# Side-chain swaps in an antibody Fv against aminoglycoside N(6')-acetyltransferase type 1

A glutamate on a helix of aminoglycoside N(6')-acetyltransferase type 1 presents an antibody with mixed chemistry: hydrogen-bonding groups, a short hydrocarbon stem and a negative charge. It lies in the site recognized by the Fv examined here. All structures and binding outcomes below are computed estimates, and none has been measured.

Target sequence: MIQPLTLEKLDTVTNLALRLWPDNIYEDLINEFKSLIDHDNQRVFLYHDNHLDVGFAHVSLRVDYVEGTETSPVGFLEGIYVLPEYRNCGIARALITTCEQFAKENGCTEFASDCELTNIDSILMHEKLGFEETNRIVCFKKKIE

Starting Fv: VH: QVQLQESGPGLVKPSETLSLTCTVSGFSDDNSAWHWVRQAPGKGLEWLGVIFAEEITFYNTPFTSRLTISVDTSKNQFSLKLSSVTAADTAVYYCARSDQSGLDHWGQGTLVTVSS VL: EIVLTQSPDFQSVTPKEKVTITCRASQSVLNNLHWYQQKPDQSPKLLIKHTSELLSGIPSRFSGSGSGTDFTLTINSLEAEDAATYYCQQSDIFSGTFGQGTKLEIK

In silico complex, binder last:
């Protein structure tokens, strides 16, 4: 069963997100998720199965440029994670479809995402879930001193 | 045009399960979300829940333990089951559709009375 | 849980007058606020979606405005056929809260 994020679930979603982004700090993540409760343009959904939250997805409405898209605003998948034991059970598809419905209700006709080029599992998941690869980019930065 | 029609028993005994079906005609698109709304006599509208993508459901909080919404695509129907009913569940029950926002198509409504 | 509070609950109005009904949300609902008309013994009818988008076939005397938490339905020259109960609704995929309704009667 899919549910929106609540204050009661902050610790749960933060722990799931740390598995997706292990280099983040727990306090930074939980504060970020807390700010997303009742957010105007963002939603976080959890998938609850039997007494356990087994996955989450975070969607936003982006009005600025999104690589490979042609419209504005665009629904954007900021993150998705499902516990390994629960993968291939349609949970990721249900979470994505819920995020798409949120974007659609807000006037979006495109739903976008990105991932690291080396994250082969994520690339395969996006293709299975109906995303079409548009572009690959190389990012550069330079320190100003 | 999409048309919706509720059907089911008009009388249900207390503690039993209220069961209604909404038949959709003119349906040509799987992108719709399908809702149940009720209205107790002399009262306002109360949203019960929604189903979309044939299986993804959200229920209004007071009903999460008693409500089941399901779809039968082979019959172009979606259904409501509300368990353990009381007199407080006496209402006109509406099925409705949303495509992107707002409930733009409604059934005629069916009165369900919960009484011994 | 989002609560929608309408004002007034009831209004008796003379034909051709301007009528204003307000809807206040307990938290921001973006522009996903819709207005419905329900006449006695009839199903509700969607008048306005997304705060201000008038549906096809709805008379131009109806209009909607607002943002965030404060929304208004306006009838700019009330006609006898507008006697009905009016509801606002917030829609999100996990909720579909209605206001308590505003009943308009013609004097």
């Amino acid at each position: 069963m899919i549910q929106p994020l609540t204050l009661e679930k902050l610790d749960t979603v933060t722990n799931l997100a740390l598995r997706l982004w292990p280099d983040n700090i727990y306090e930074d993540l939980i504060n970020e998720f807390k700010s997303l409760i009742d957010h105007d343009n963002q939603r976080v959904f959890l998938y609850h199965d039997n007494h356990l939250d087994v996955g989450f997805a975070h969607v936003s409405l982006r009005v600025d440029y999104v690589e490979g898209t042609e419209t504005s605003p665009v629904g954007f998948l900021e993150g998705i994670y499902v516990l390994p034991e629960y993968r291939n059970c349609g949970i990721a598809r249900a979470l994505i479809t819920t995020c798409e419905q949120f974007a659609k209700e807000n006037g979006c006709t495109e739903f976008a995402s990105d991932c690291e080029l080396t994250n082969i599992d994520s690339i395969l998941m996006h293709e299975k879930l109906g995303f079409e690869e548009t572009n690959r980019i190389v990012c550069f930065k330079k320190k100003i001193e | 045009q999409v048309q919706l029609q509720e059907s089911g028993p008009g009388l249900v005994k207390p503690s039993e399960t209220l069961s209604l079906t909404c038949t959709v005609s003119g349906f040509s698109d799987d992108n719709s979300a399908w809702h149940w709304v009720r209205q107790a006599p002399g009262k306002g509208l109360e949203w019960l829940g929604v189903i979309f993508a044939e299986e993804i459901t959200f229920y209004n909080t007071p009903f999460t333990s008693r409500l089941t919404i399901s779809v039968d695509t082979s019959k172009n129907q979606f259904s409501l089951k509300l368990s353990s009913v009381t007199a407080a569940d006496t209402a006109v029950y509406y099925c409705a559709r949303s495509d992107q926002s707002g409930l733009d198509h409604w059934g005629q409504g069916t009165l369900v009375t919960v009484s011994s | 849980e989002i609560v929608l509070t309408q004002s007034p609950d009831f209004q008796s109005v003379t034909p051709k007058e301007k009528v204003t009904i307000t809807c206040r949300a307990s938290q921001s609902v973006l522009n996903n606020l819709h207005w419905y008309q329900q006449k006695p013994d009839q199903s509700p009818k969607l008048l306005i979606k997304h705060t201000s988008e008038l549906l096809s076939g709805i008379p131009s005397r109806f209009s909607g405005s607002g943002s965030g938490t404060d929304f208004t339905l306006t009838i700019n020259s009330l006609e006898a056929e507008d006697a009905a109960t009016y509801y606002c609704q917030q829609s999100d995929i996990f909720s579909g809260t209605f206001g308590q309704g505003t009943k308009l009667e013609i004097k």

Numbering runs sequentially along each chain and follows no antibody scheme. The glutamate is target E105, and the site extends from its helix to nearby strands and a loop carrying target D38 and D40. Each mutant is made from, and compared with, the best design so far, called the incumbent.

## Heavy-chain A53S and light-chain S28K

For binding to the target, this pair is predicted to be unfavorable. Heavy-chain A53 only grazes target T97, whereas light-chain S28 hydrogen-bonds to target D40. Lysine complements aspartate in charge but may be too long to replace that bond. The mutant cannot be placed reliably, and neither swap is tested alone.

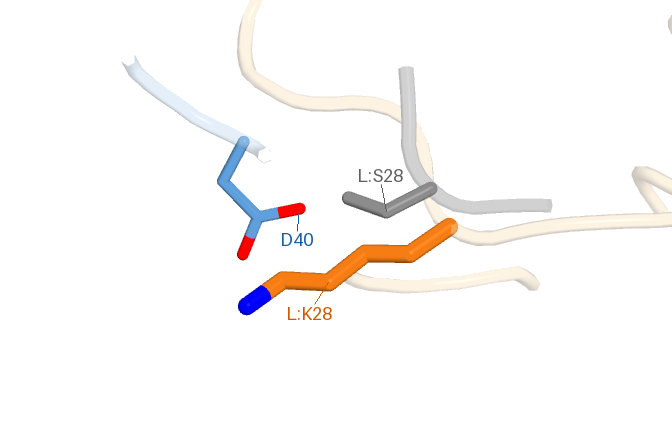
Light-chain S28K overlaid on the incumbent's pose near target D40, with the old side chain gray, the new one orange and target residues blue. These views use one predicted model apiece and draw its polar contacts as dashes; the text counts only contacts that most of the models share.

## Light-chain D92I

Grafting D92I onto the incumbent greatly loosens its predicted grip. In CDR-L3, D92 forms a salt bridge with target R43, although it also lies near the like charge of target E105. Isoleucine would remove both interactions, and no dependable pose emerges. The bridge probably outweighs the repulsion.

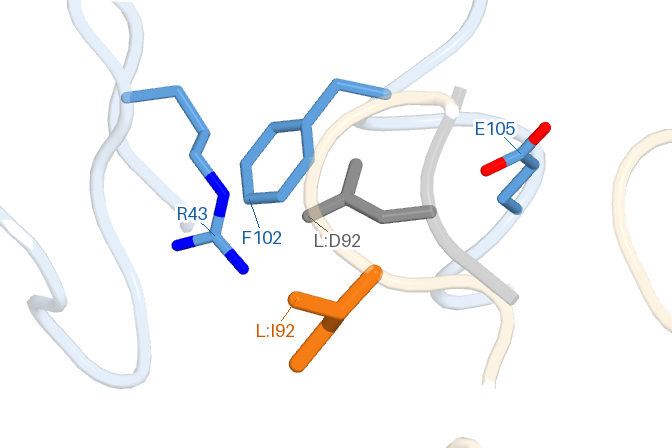
Light-chain D92I overlaid on the incumbent's pose, with target R43, F102 and E105.

## Heavy-chain F58D and light-chain N32V

With these swaps, binding would probably be severely compromised. Heavy-chain F58 rests against target I2 and T98, and light-chain N32 hydrogen-bonds to target N106. The new contacts are uncertain, but aspartate brings charge to a largely nonpolar patch and valine's side chain cannot hydrogen-bond. Either could be costly.

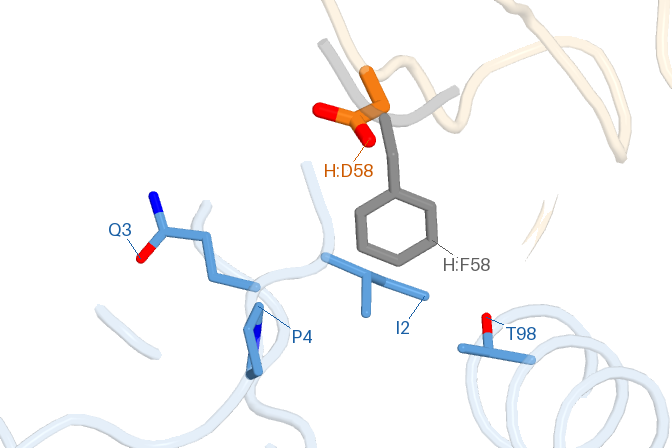
Heavy-chain F58D beside target I2, Q3, P4 and T98.

## Heavy-chain F52S

Next to the incumbent, the F52S mutant is predicted to bind far worse. This CDR-H2 ring lies across T97, T98 and Q101 on the target helix. Serine is presumably too small to cover that surface, and the mutant finds no convincing orientation.

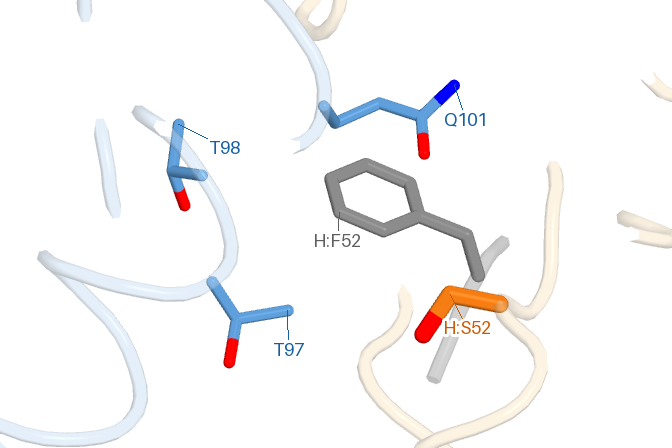
Heavy-chain F52S beside target T97, T98 and Q101.

## Heavy-chain N31R and light-chain F94S

The computed effect of this pair on binding is a large reduction. Heavy-chain N31 makes a backbone hydrogen bond to target K104, while light-chain F94 leans on target P4 and R43. Serine may offer too little nonpolar surface, or arginine may fit poorly. With the mutant's pose unresolved, the cause remains open.

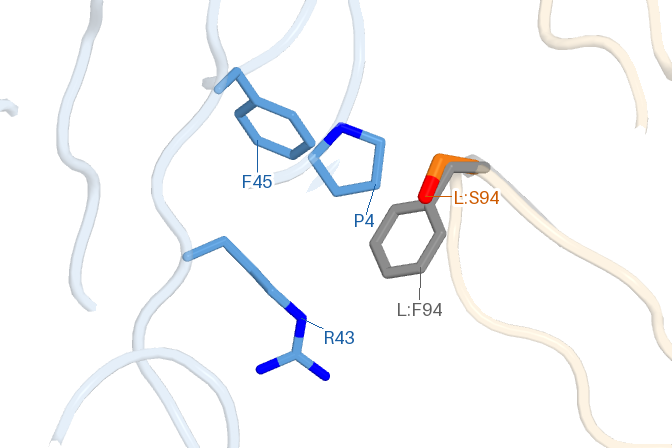
Light-chain F94S beside target P4, R43 and F45.

## Light-chain L30H and D92Y

The prediction for these swaps is strongly unfavorable. In the incumbent, light-chain L30 sits against target D40 and light-chain D92 pairs with target R43. No reliable pose results, but tyrosine cannot supply the salt bridge, a plausible cause given D92I. The histidine's share is unknown.

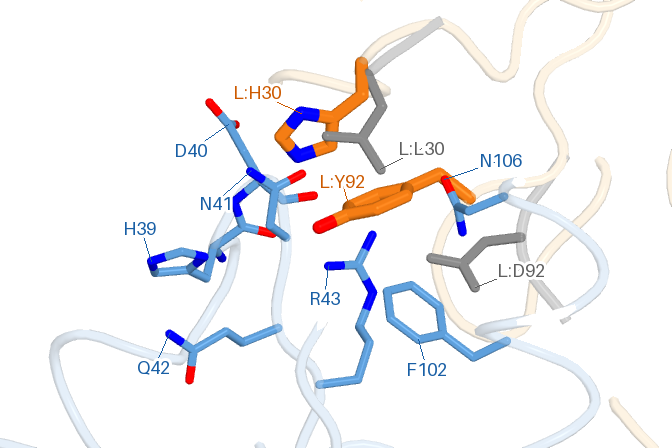
Light-chain D92Y and L30H overlaid on the incumbent's pose, with target residues including D40, R43 and F102.

## Heavy-chain F52Y

Introducing F52Y sharply weakens the modelled hold on the target. Tyrosine adds only a hydroxyl to the ring covering target T97, T98 and Q101, yet the complex becomes uncertain. The ring's tip may have no room for a polar group.

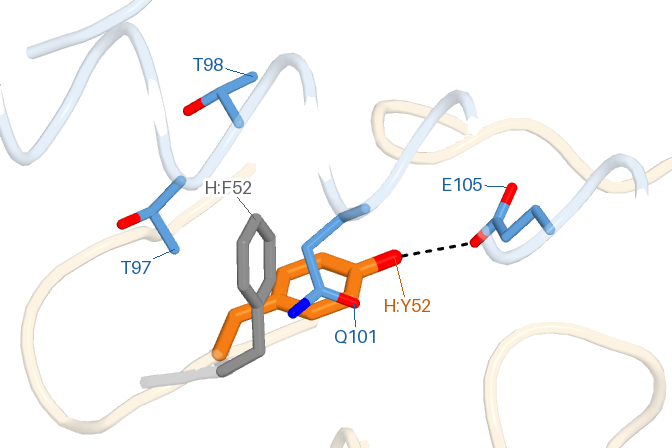
Heavy-chain F52Y beside target T97, T98, Q101 and E105.

## Light-chain D92N and I93V

If these conservative swaps were made, binding would be expected to suffer greatly. Light-chain I93 nestles among target F45, T98, Q101, F102 and E105, and its backbone hydrogen-bonds to that glutamate. Valine is a carbon smaller, while asparagine removes the charge facing target R43. Both losses may matter, though the new geometry is unresolved.

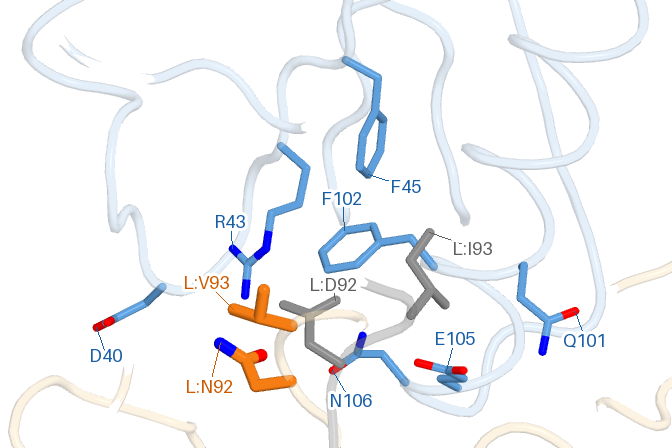
Light-chain I93V and D92N overlaid on the incumbent's pose, with target residues including R43, F45, F102 and E105.

## Light-chain D92E and I93F

Compared with the incumbent, this mutant is computed to bind much worse. Glutamate keeps the charge facing target R43 but extends its reach, and phenylalanine adds bulk near target F45 and F102. The mutant has no trustworthy placement, perhaps because one or both side chains are too large.

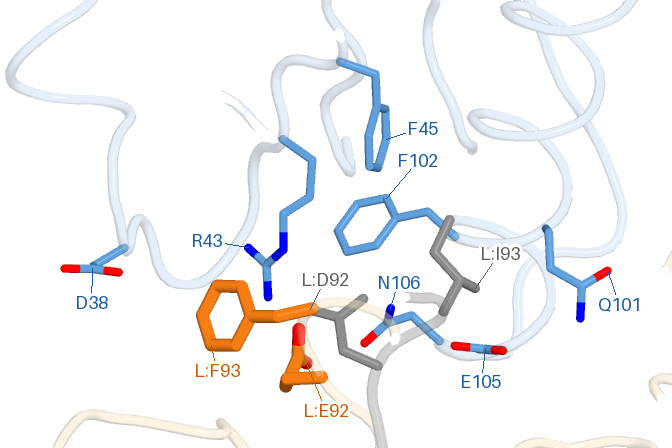
Light-chain I93F and D92E overlaid on the incumbent's pose, with target residues including R43, F45, F102 and E105.

## Heavy-chain I56L and light-chain N32E

Judged against the incumbent, the effect is a steep fall in predicted binding. Heavy-chain I56 touches target A94 and T97, where leucine's different branching may fit poorly. Glutamate replaces the partner of target N106 and could be repelled by target E105. No firm pose is available to check either inference.

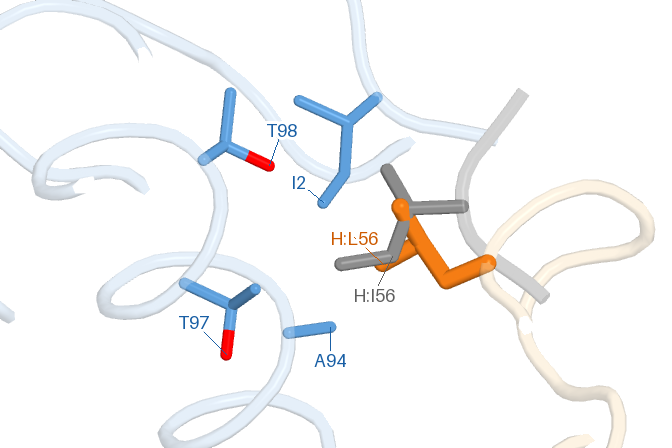
Heavy-chain I56L beside target I2, A94, T97 and T98.

## Light-chain Q27H and S91G

For binding to the target, this pair is predicted to be favorable. Light-chain Q27 only brushes target D38, whereas the histidine ring packs against it, and neighboring light-chain S28 gains packing against target D40. Light-chain S91 has no steady contact, and its glycine replacement just reaches target E105.

The hydrogen bond from light-chain N32 to target N106 is lost. Closer CDR-L1 packing may compensate, although neither swap can be credited alone. This mutant becomes the incumbent.

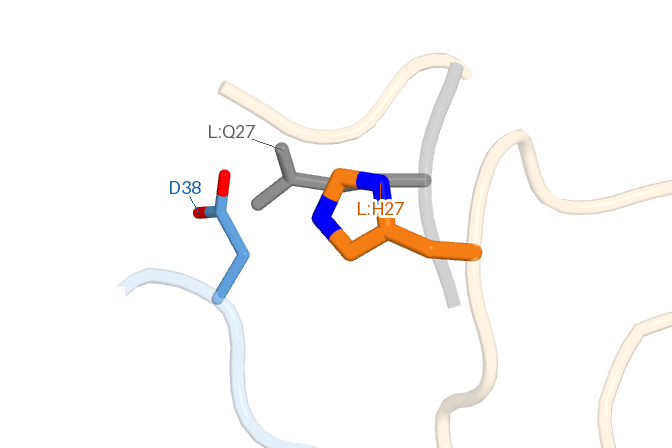
Light-chain Q27H beside target D38.

## Heavy-chain F52Q and D99L

Grafting these swaps onto the new incumbent greatly loosens its computed grip. Heavy-chain D99 bonds to target K104 through its backbone, which leucine could in principle preserve. The pose is uncertain, but the earlier single swaps point to losing the heavy-chain F52 ring from target T97, T98 and Q101 as the likelier cause.

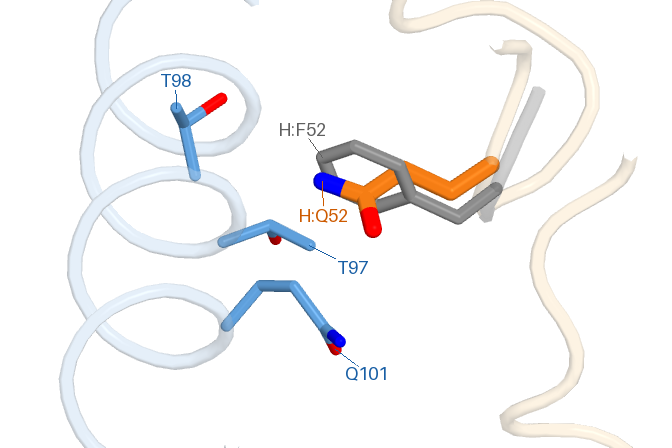
Heavy-chain F52Q beside target T97, T98 and Q101.

## Heavy-chain F52L and light-chain D92I

With this pair, binding would probably be badly compromised. Leucine is nonpolar but lacks the flat face that meets the target helix, and no credible complex emerges. Because D92I removes the bridge to target R43 and is already damaging alone, the result says little about leucine.

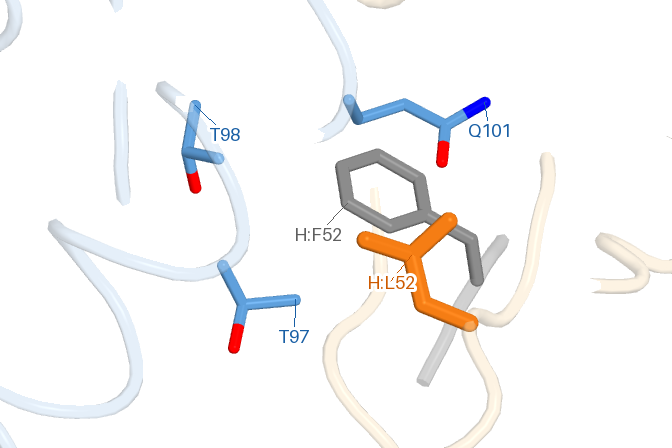
Heavy-chain F52L beside target T97, T98 and Q101.

## Heavy-chain D99W and light-chain F94T

Next to the incumbent, this mutant is predicted to bind better. In CDR-H3, tryptophan keeps the backbone hydrogen bond to target K104 and adds packing, plausibly because its ring suits lysine's long hydrocarbon stem. Light-chain F94 contacts target R43 and F45 in the incumbent, and threonine retains the F45 contact.

Elsewhere, heavy-chain I56 gains contact with target I2 and heavy-chain S101 with target E105, while heavy-chain F52 loses target T97. The swaps' separate contributions are unknown, and both are carried forward.

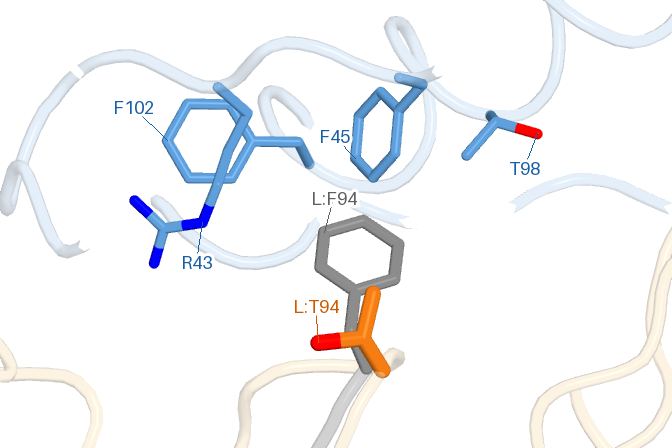
Light-chain F94T beside target R43, F45, T98 and F102.

## Heavy-chain S101G

The modelled effect of S101G on binding is an improvement. Serine packs against target E105, whereas glycine only skims target K104 and E105. However, heavy-chain S98 gains a hydrogen bond to that glutamate, light-chain N32 regains its bond to target N106, and heavy-chain F52 again meets target T97.

Light-chain D92 also no longer lies close to the charge of target E105, though the backbone bonds from heavy-chain W99 to target K104 and light-chain I93 to target E105 disappear. Glycine's small size and flexibility may let the loops settle more favorably. The swap is kept.

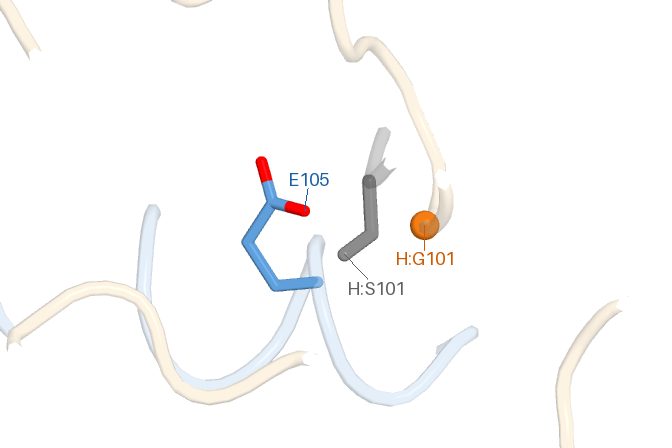
Heavy-chain S101G beside target E105.

## Heavy-chain D99W and S101G with light-chain Q27H, S91G and F94T

The best design overall combines these swaps. Its interface is modelled with confidence, and it is predicted to bind far better than the starting Fv.

Final Fv: VH: QVQLQESGPGLVKPSETLSLTCTVSGFSDDNSAWHWVRQAPGKGLEWLGVIFAEEITFYNTPFTSRLTISVDTSKNQFSLKLSSVTAADTAVYYCARSWQGGLDHWGQGTLVTVSS VL: EIVLTQSPDFQSVTPKEKVTITCRASHSVLNNLHWYQQKPDQSPKLLIKHTSELLSGIPSRFSGSGSGTDFTLTINSLEAEDAATYYCQQGDITSGTFGQGTKLEIK

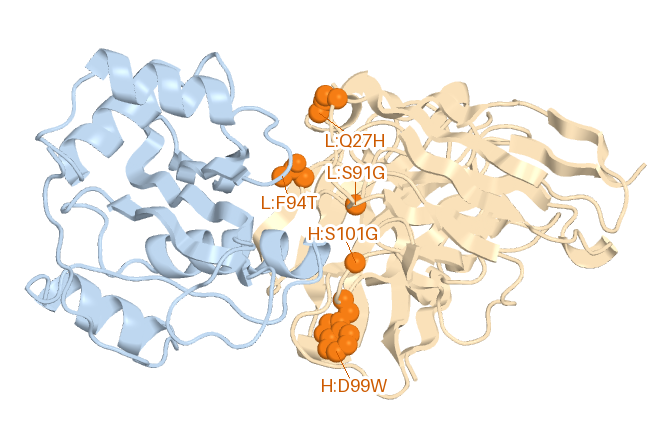
The final complex, with the target pale blue, the binder pale orange and side chains that differ from the start as orange spheres.

The predictions most clearly favor phenylalanine at heavy-chain 52 against the target helix, aspartate at light-chain 92 opposite target R43, and glycine at heavy-chain 101 near target E105. Single swaps support each choice.

Paired swaps more tentatively favor tryptophan at heavy-chain 99 against target K104, and light-chain H27, G91 and T94. Heavy-chain I56 and F58 and light-chain I93 supply nonpolar packing, while heavy-chain N31 and S98 and light-chain S28, N32 and H50 supply hydrogen bonds.

The predictions argue against shrinking or hydroxylating heavy-chain F52 and against neutralizing light-chain D92. With less certainty, they also discourage resizing light-chain I93 or placing an acid at heavy-chain 58 or light-chain 32.